Target sequence, 6-pyruvoyl tetrahydrobiopterin synthase: MGDPIVKITRIESFSAAHRLHSPFLSQEENQCTYGKCNNPNGHGHNYKVEVTVKGKVDPVTGMVMNITDLKKILQETVMELLDHKHLDNDVPYFKEIVSTTENLSVFIWHQLSHSLPAGTLHCVKIHETDKNVVEFFGEFN

Starting sequence, a 67-residue minibinder: DRLERGLELLREALKYAKPRYREQIREKIRELERMRAKGNLSRREQIRVSELYYAAAAFYVTAMANQ

The site combines helical target residues, including L81, P92, Y93, E96, F107, H110, Q111 and H114, with loop residues such as I97 and F140. The binder meets it mainly through helix 3, from I47 to T62. In addition, binder R5 on helix 1 forms a salt bridge with target E96, and binder Y21 on helix 2 rests against target H114.

All structures and effects on binding are a prediction model's estimates, presumably reasonable but not measured. Each step changes the binder, starting from the best design so far, called the template.

## Step 1: A55→H

The predicted affinity conferred by A55→H trails that of the template by a wide margin. Binder A55, on helix 3, sits against target H110, and the histidine variant has no reliable bound arrangement. An imidazole ring may be too bulky or too polar for this space. The template stays.

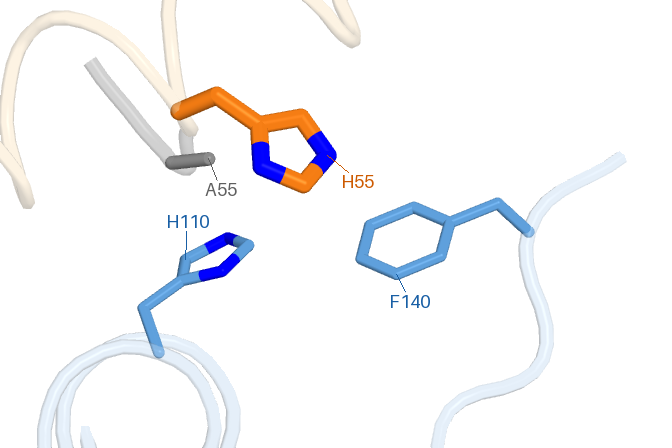
A55→H near target H110 and F140, with the old side chain in gray, the new one in orange and target residues in blue. The close-ups each come from a single predicted structure, whose polar contacts are dashed; the discussion ignores those that don't recur across predictions.

## Step 2: A58→I

Against the target, the A58→I form is predicted to perform far worse than the template. Binder A58 touches target Y93 and H110 while its backbone hydrogen-bonds to target Q111. With isoleucine, the binder cannot be placed with confidence. The helix lies close to the target here, and a branched side chain probably forces the two apart.

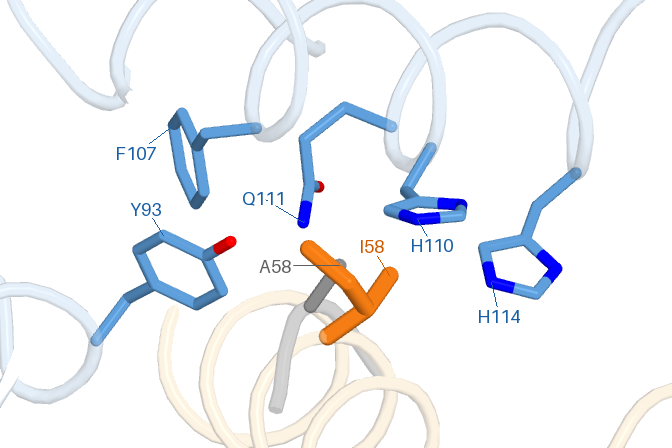
A58→I among target Y93, F107, H110, Q111 and H114.

## Step 3: Y54→W

With Y54→W, the design likely ranks far below the template in predicted binding. Binder Y54 lies on a hydrophobic patch formed by target I97, V106 and F140. Tryptophan is also aromatic, yet yields no dependable complex, which suggests that its larger double ring does not fit the patch.

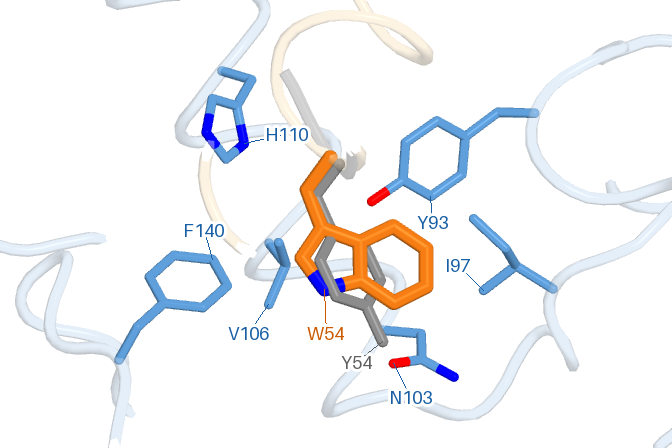
Y54→W laid onto the template's pose, with target I97, V106, H110 and F140.

## Step 4: A55→V

The computed affinity conferred by A55→V exceeds that of the template. Valine keeps alanine's contact with target H110, while binder A58 loses its contact with target Y93. A compact nonpolar group may fill space where histidine could not, although the contacts alone do not explain the gain. The V55 design becomes the template.

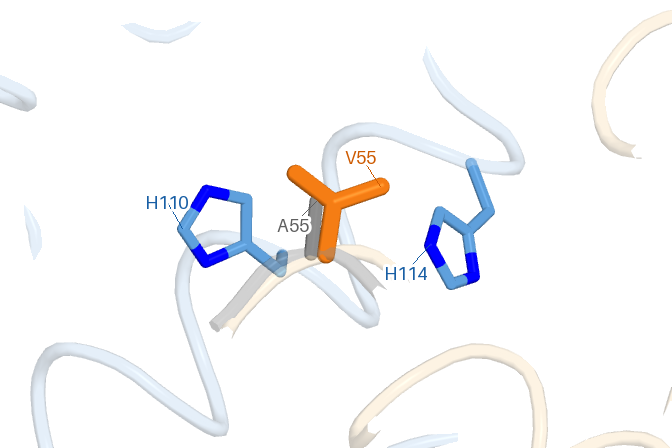
A55→V beside target H110 and H114.

## Step 5: Y21→E

The Y21→E form is expected to perform much worse against the target than the template. In the template, Y21 reaches from helix 2 to lie against target H114 and hydrogen-bond to target S115. The variant's placement is uncertain. Glutamate can accept hydrogen bonds, but it is shorter and charged, and presumably cannot replace the ring's flat surface.

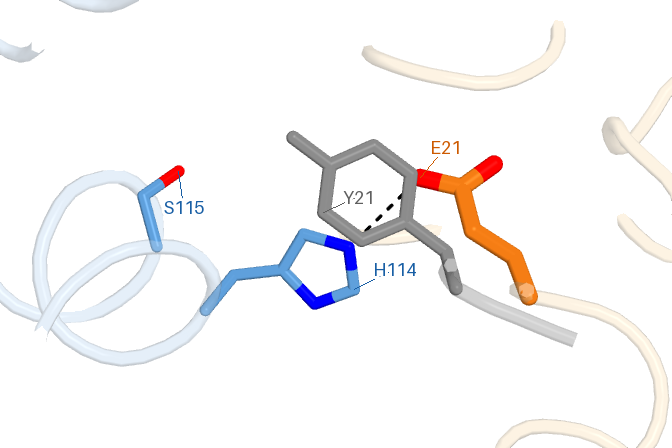
Y21→E next to target H114 and S115.

## Step 6: Y53→V

With Y53→V, the binder is predicted to rank far below the template. Binder Y53 hydrogen-bonds to target E96 and leans on target I97. Valine has neither the hydroxyl nor the reach, and it is less favorable in a helix. Any of these could explain why no credible complex emerges.

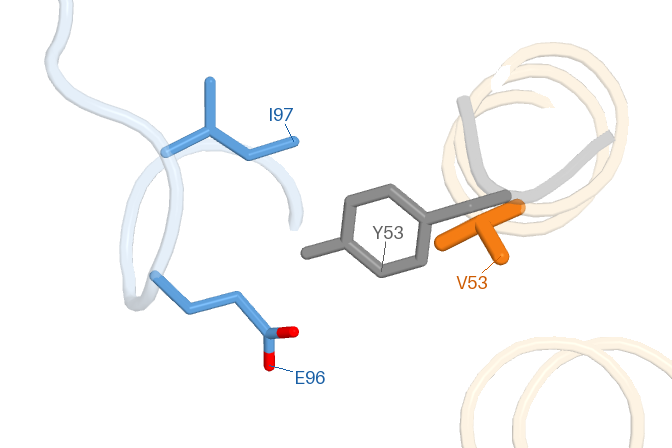
Y53→V superimposed on the template's pose, near target E96 and I97.

## Step 7: E51→D

The modelled affinity conferred by E51→D falls far short of the template's. Binder E51 lies against the ring of target F140, whereas the aspartate variant has no settled position on the target. The charge is unchanged, so the likely cost is the missing methylene group or aspartate's weaker tendency to form a helix.

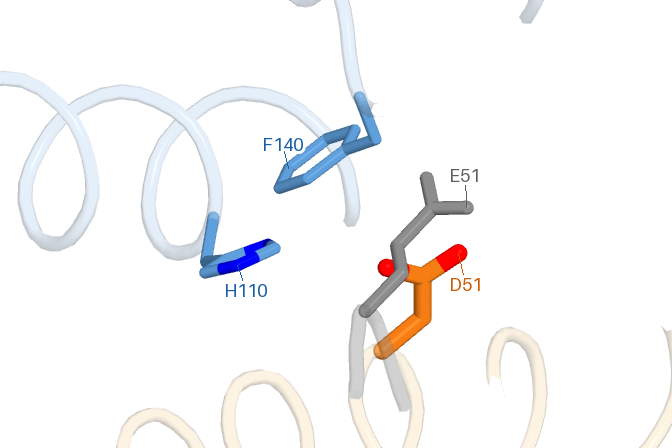
E51→D with target H110 and F140.

## Step 8: A58→H

Against the target, the A58→H form is computed to perform far worse than the template. Binder A58 now contacts target H110 and retains its backbone hydrogen bond to target Q111. Histidine, like isoleucine, leaves the binding mode unresolved. The two differ in chemistry but both outsize alanine, which points to a lack of room.

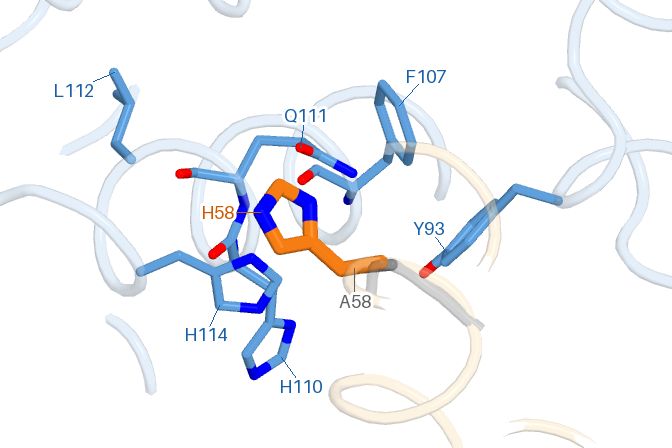
A58→H overlaid on the template's pose, among target Y93, F107, H110 and Q111.

## Step 9: Q24→G

With Q24→G, the design likely ranks far beneath the template in modelled binding. Binder Q24 only grazes target H114, so its contact hardly explains the loss of a reliable complex. Glycine may instead loosen helix 2, which also carries Y21.

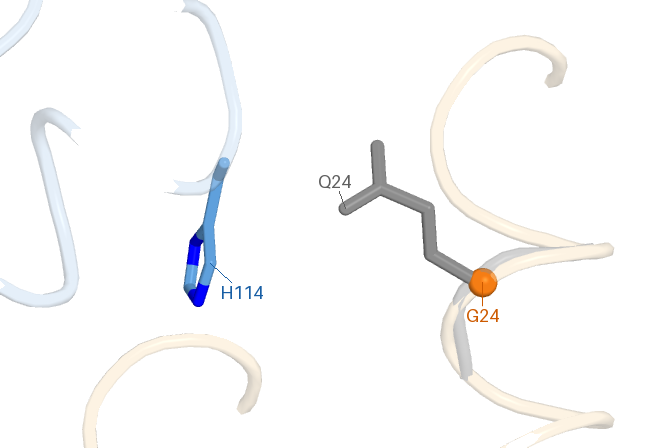
Q24→G laid onto the template's pose, beside target H114.

## Step 10: F59→I and V61→F

The predicted affinity conferred by F59→I with V61→F lags far behind that of the template. Binder F59 rests on target H114, and V61 nestles among target L81, P92, Y93 and F107. The variant gives no trustworthy arrangement. Phenylalanine may overfill the pocket at 61, and isoleucine removes an aromatic contact at 59, but their effects cannot be separated.

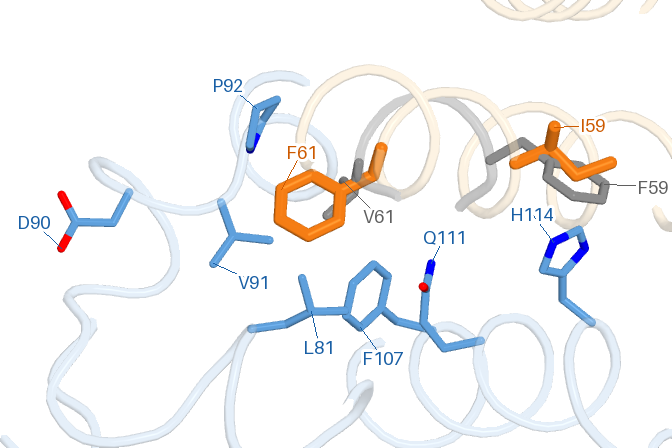
F59→I and V61→F with target L81, P92, F107, Q111 and H114.

## Step 11: S50→Y and E51→W

The form carrying S50→Y and E51→W is predicted to perform much worse than the template. Binder S50 just brushes target F140, while E51 lies against it. Aromatic rings could in principle pair with that phenylalanine, but no well-defined complex results. Either ring, or both, may crowd the target loop.

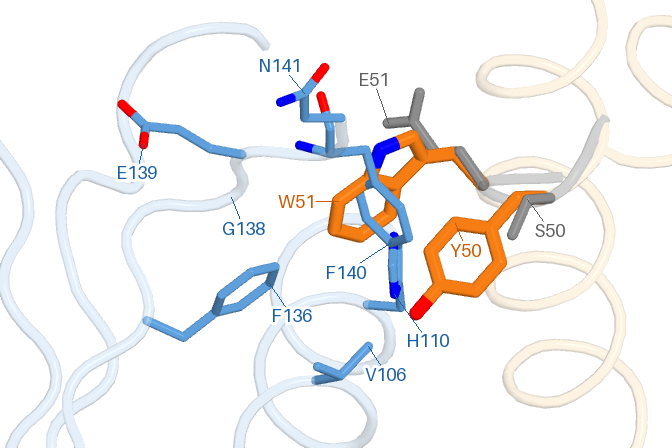
S50→Y and E51→W overlaid on the template's pose, near target V106, H110, F140 and N141.

## Step 12: F59→L and Y60→R

With F59→L and Y60→R, the binder is expected to rank far below the template. The rings of binder F59 and Y60 cover target H114 and P92, respectively, and without them the binder's position is uncertain. Aromatic faces generally suit histidine and proline, so either loss could be responsible.

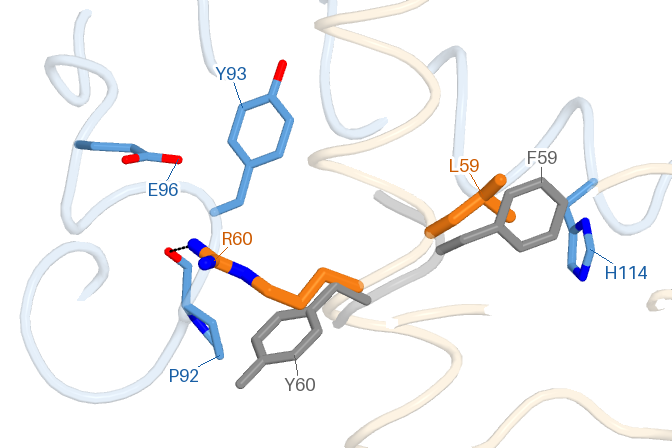
F59→L and Y60→R with target P92, Y93, E96 and H114.

## Step 13: A57→S

The computed affinity conferred by A57→S is far below that of the template. The methyl group of binder A57 meets target Y93, and the serine variant finds no convincing fit. Serine adds little bulk, so the penalty may come from burying a hydroxyl or weakening the helix.

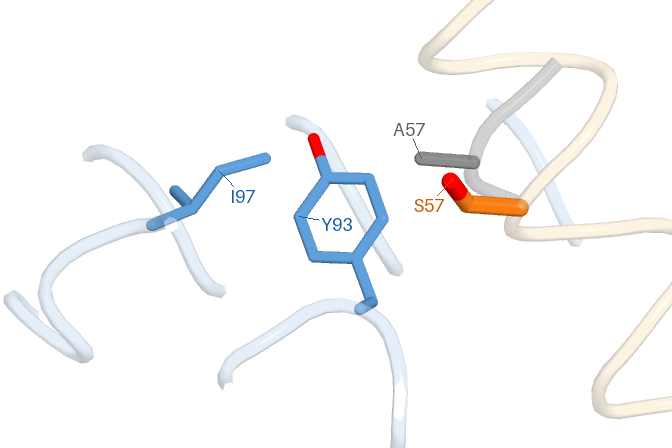
A57→S beside target Y93 and I97.

## Step 14: A57→L

Against the target, the A57→L form is modelled as performing far worse than the template. Leucine keeps the side chain facing target Y93 nonpolar, yet the complex cannot be assigned reliably. It may lack room in this template, where binder V61, one helical turn away, also presses on target Y93.

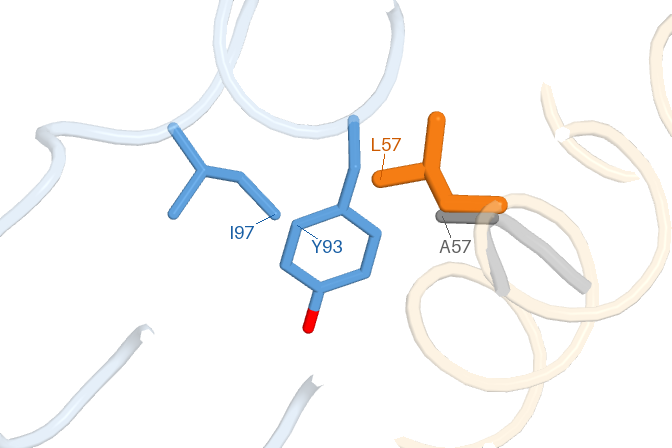
A57→L beside target Y93 and I97.

## Step 15: I47→S and A58→E

With I47→S and A58→E, the design likely ranks far below the template in predicted binding. Binder I47 contacts target F140 and N141, and A58 sits close to target H110 and Q111. The variant has no dependable placement. Serine gives up hydrophobic surface and glutamate brings bulk and charge to a tight spot, so both may contribute.

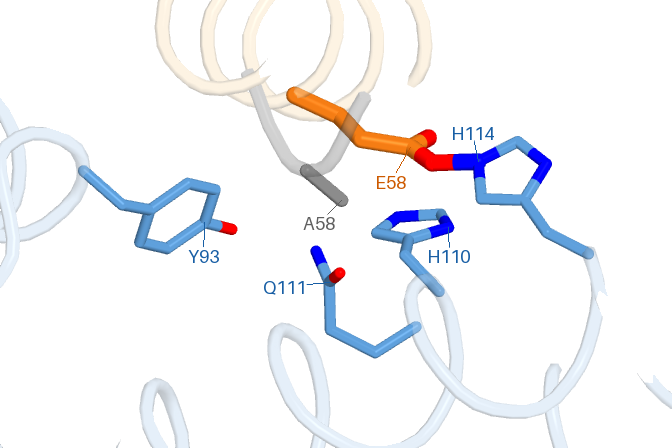
A58→E among target Y93, H110, Q111 and H114.

## Step 16: A57→L and V61→A

The predicted affinity conferred by A57→L with V61→A exceeds that of the template. Where A57 touches only target Y93, L57 also reaches target E96 and I97. Binder A61 keeps valine's contact with target F107 but withdraws from target L81, P92 and Y93. Elsewhere, binder A58 trades target H110 for Y93, binder M64 gains target P92, and binder Y53 loses target I97.

The design differs from that of step 14 only at position 61, so alanine there appears to make room for leucine. V61→A is not tested alone. Both changes enter the template.

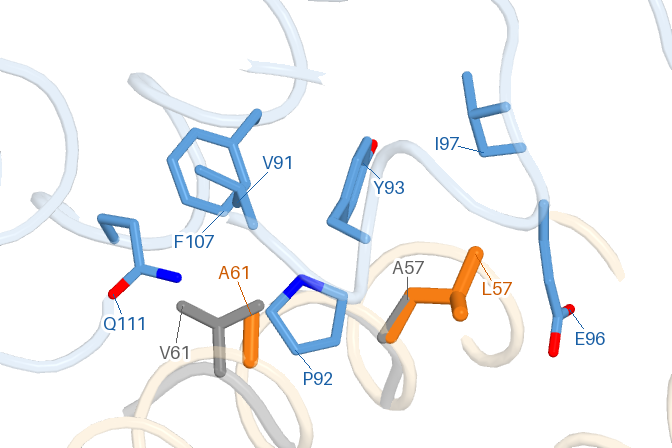
A57→L and V61→A with target P92, Y93, E96, I97 and F107.

## Step 17: E51→W

The E51→W form is expected to perform far worse against the target than the template. Binder E51 still lies against target F140, and tryptophan leaves no reliable complex even without S50→Y. Since aspartate also fares poorly, glutamate's length and flexibility seem to suit this position.

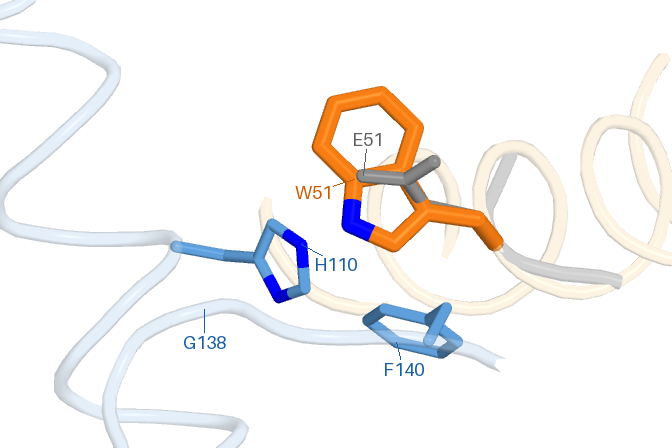
E51→W superimposed on the template's pose, near target H110, G138 and F140.

## Step 18: V55→A

With V55→A, the binder is predicted to rank above the template. Valine rests on target H110, whereas alanine only skims target H110 and H114, and binder A58 regains its contact with target H110. This reverses step 4. With L57 and A61 present, the helix may sit differently and favor the smaller side chain. A55 is carried forward.

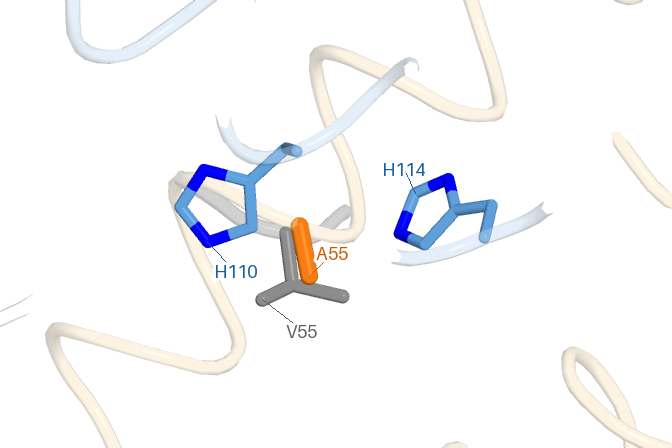
V55→A beside target H110 and H114.

## Step 19: T62→S

The modelled affinity conferred by T62→S surpasses that of the template. Binder T62 hydrogen-bonds to target Q111, while serine makes only glancing contact with target L81 and Q111. Losing a hydrogen bond does not explain the gain, though removing a methyl group may ease crowding. S62 joins the template.

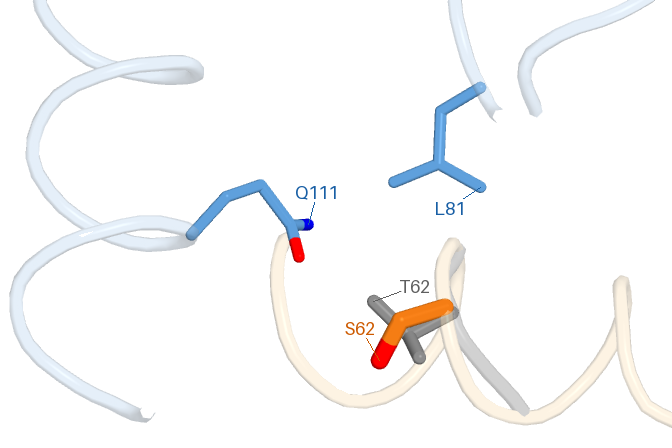
T62→S near target L81 and Q111.

## The resulting design

The best design overall comes from step 19. It differs from the start by A57→L, V61→A and T62→S, is predicted to bind far better, and has a confidently modelled interface.

Final sequence: DRLERGLELLREALKYAKPRYREQIREKIRELERMRAKGNLSRREQIRVSELYYAALAFYASAMANQ

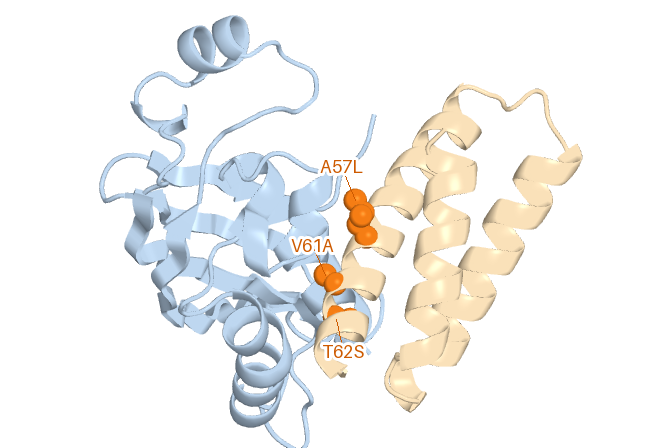
The whole final complex, with the target in pale blue, the binder in pale orange and side chains that differ from the start as orange spheres.

## What the target wants from a binder

The predictions favor a helix with small residues along its closest approach and larger ones around them. Binder position 58, against target Y93, H110 and Q111, does best as alanine. Leucine at 57 spans target Y93, E96 and I97, but is favored with alanine at 61 and not with valine. Given that pair, alanine is preferred to valine at 55, and serine to threonine at 62.

Around this center, the favored design keeps aromatic rings: binder Y54 on target I97, V106 and F140, binder Y60 on target P92, and binder Y21 and F59 on target H114. Binder I47 and E51 cover target F140, while binder R5 and Y53 give target E96 a salt bridge and a hydrogen bond. The evidence is weaker for I47, F59 and Y60, which change only in paired steps, and R5 is untested.

The predictions argue against bulk at binder position 58, histidine at 55, serine at 57, tryptophan at 51 or 54, and glycine at 24. They also disfavor the shorter replacements tried for Y21, E51 and Y53. Near target Y93, they favor enlarging one side chain together with trimming its neighbor a turn along the helix.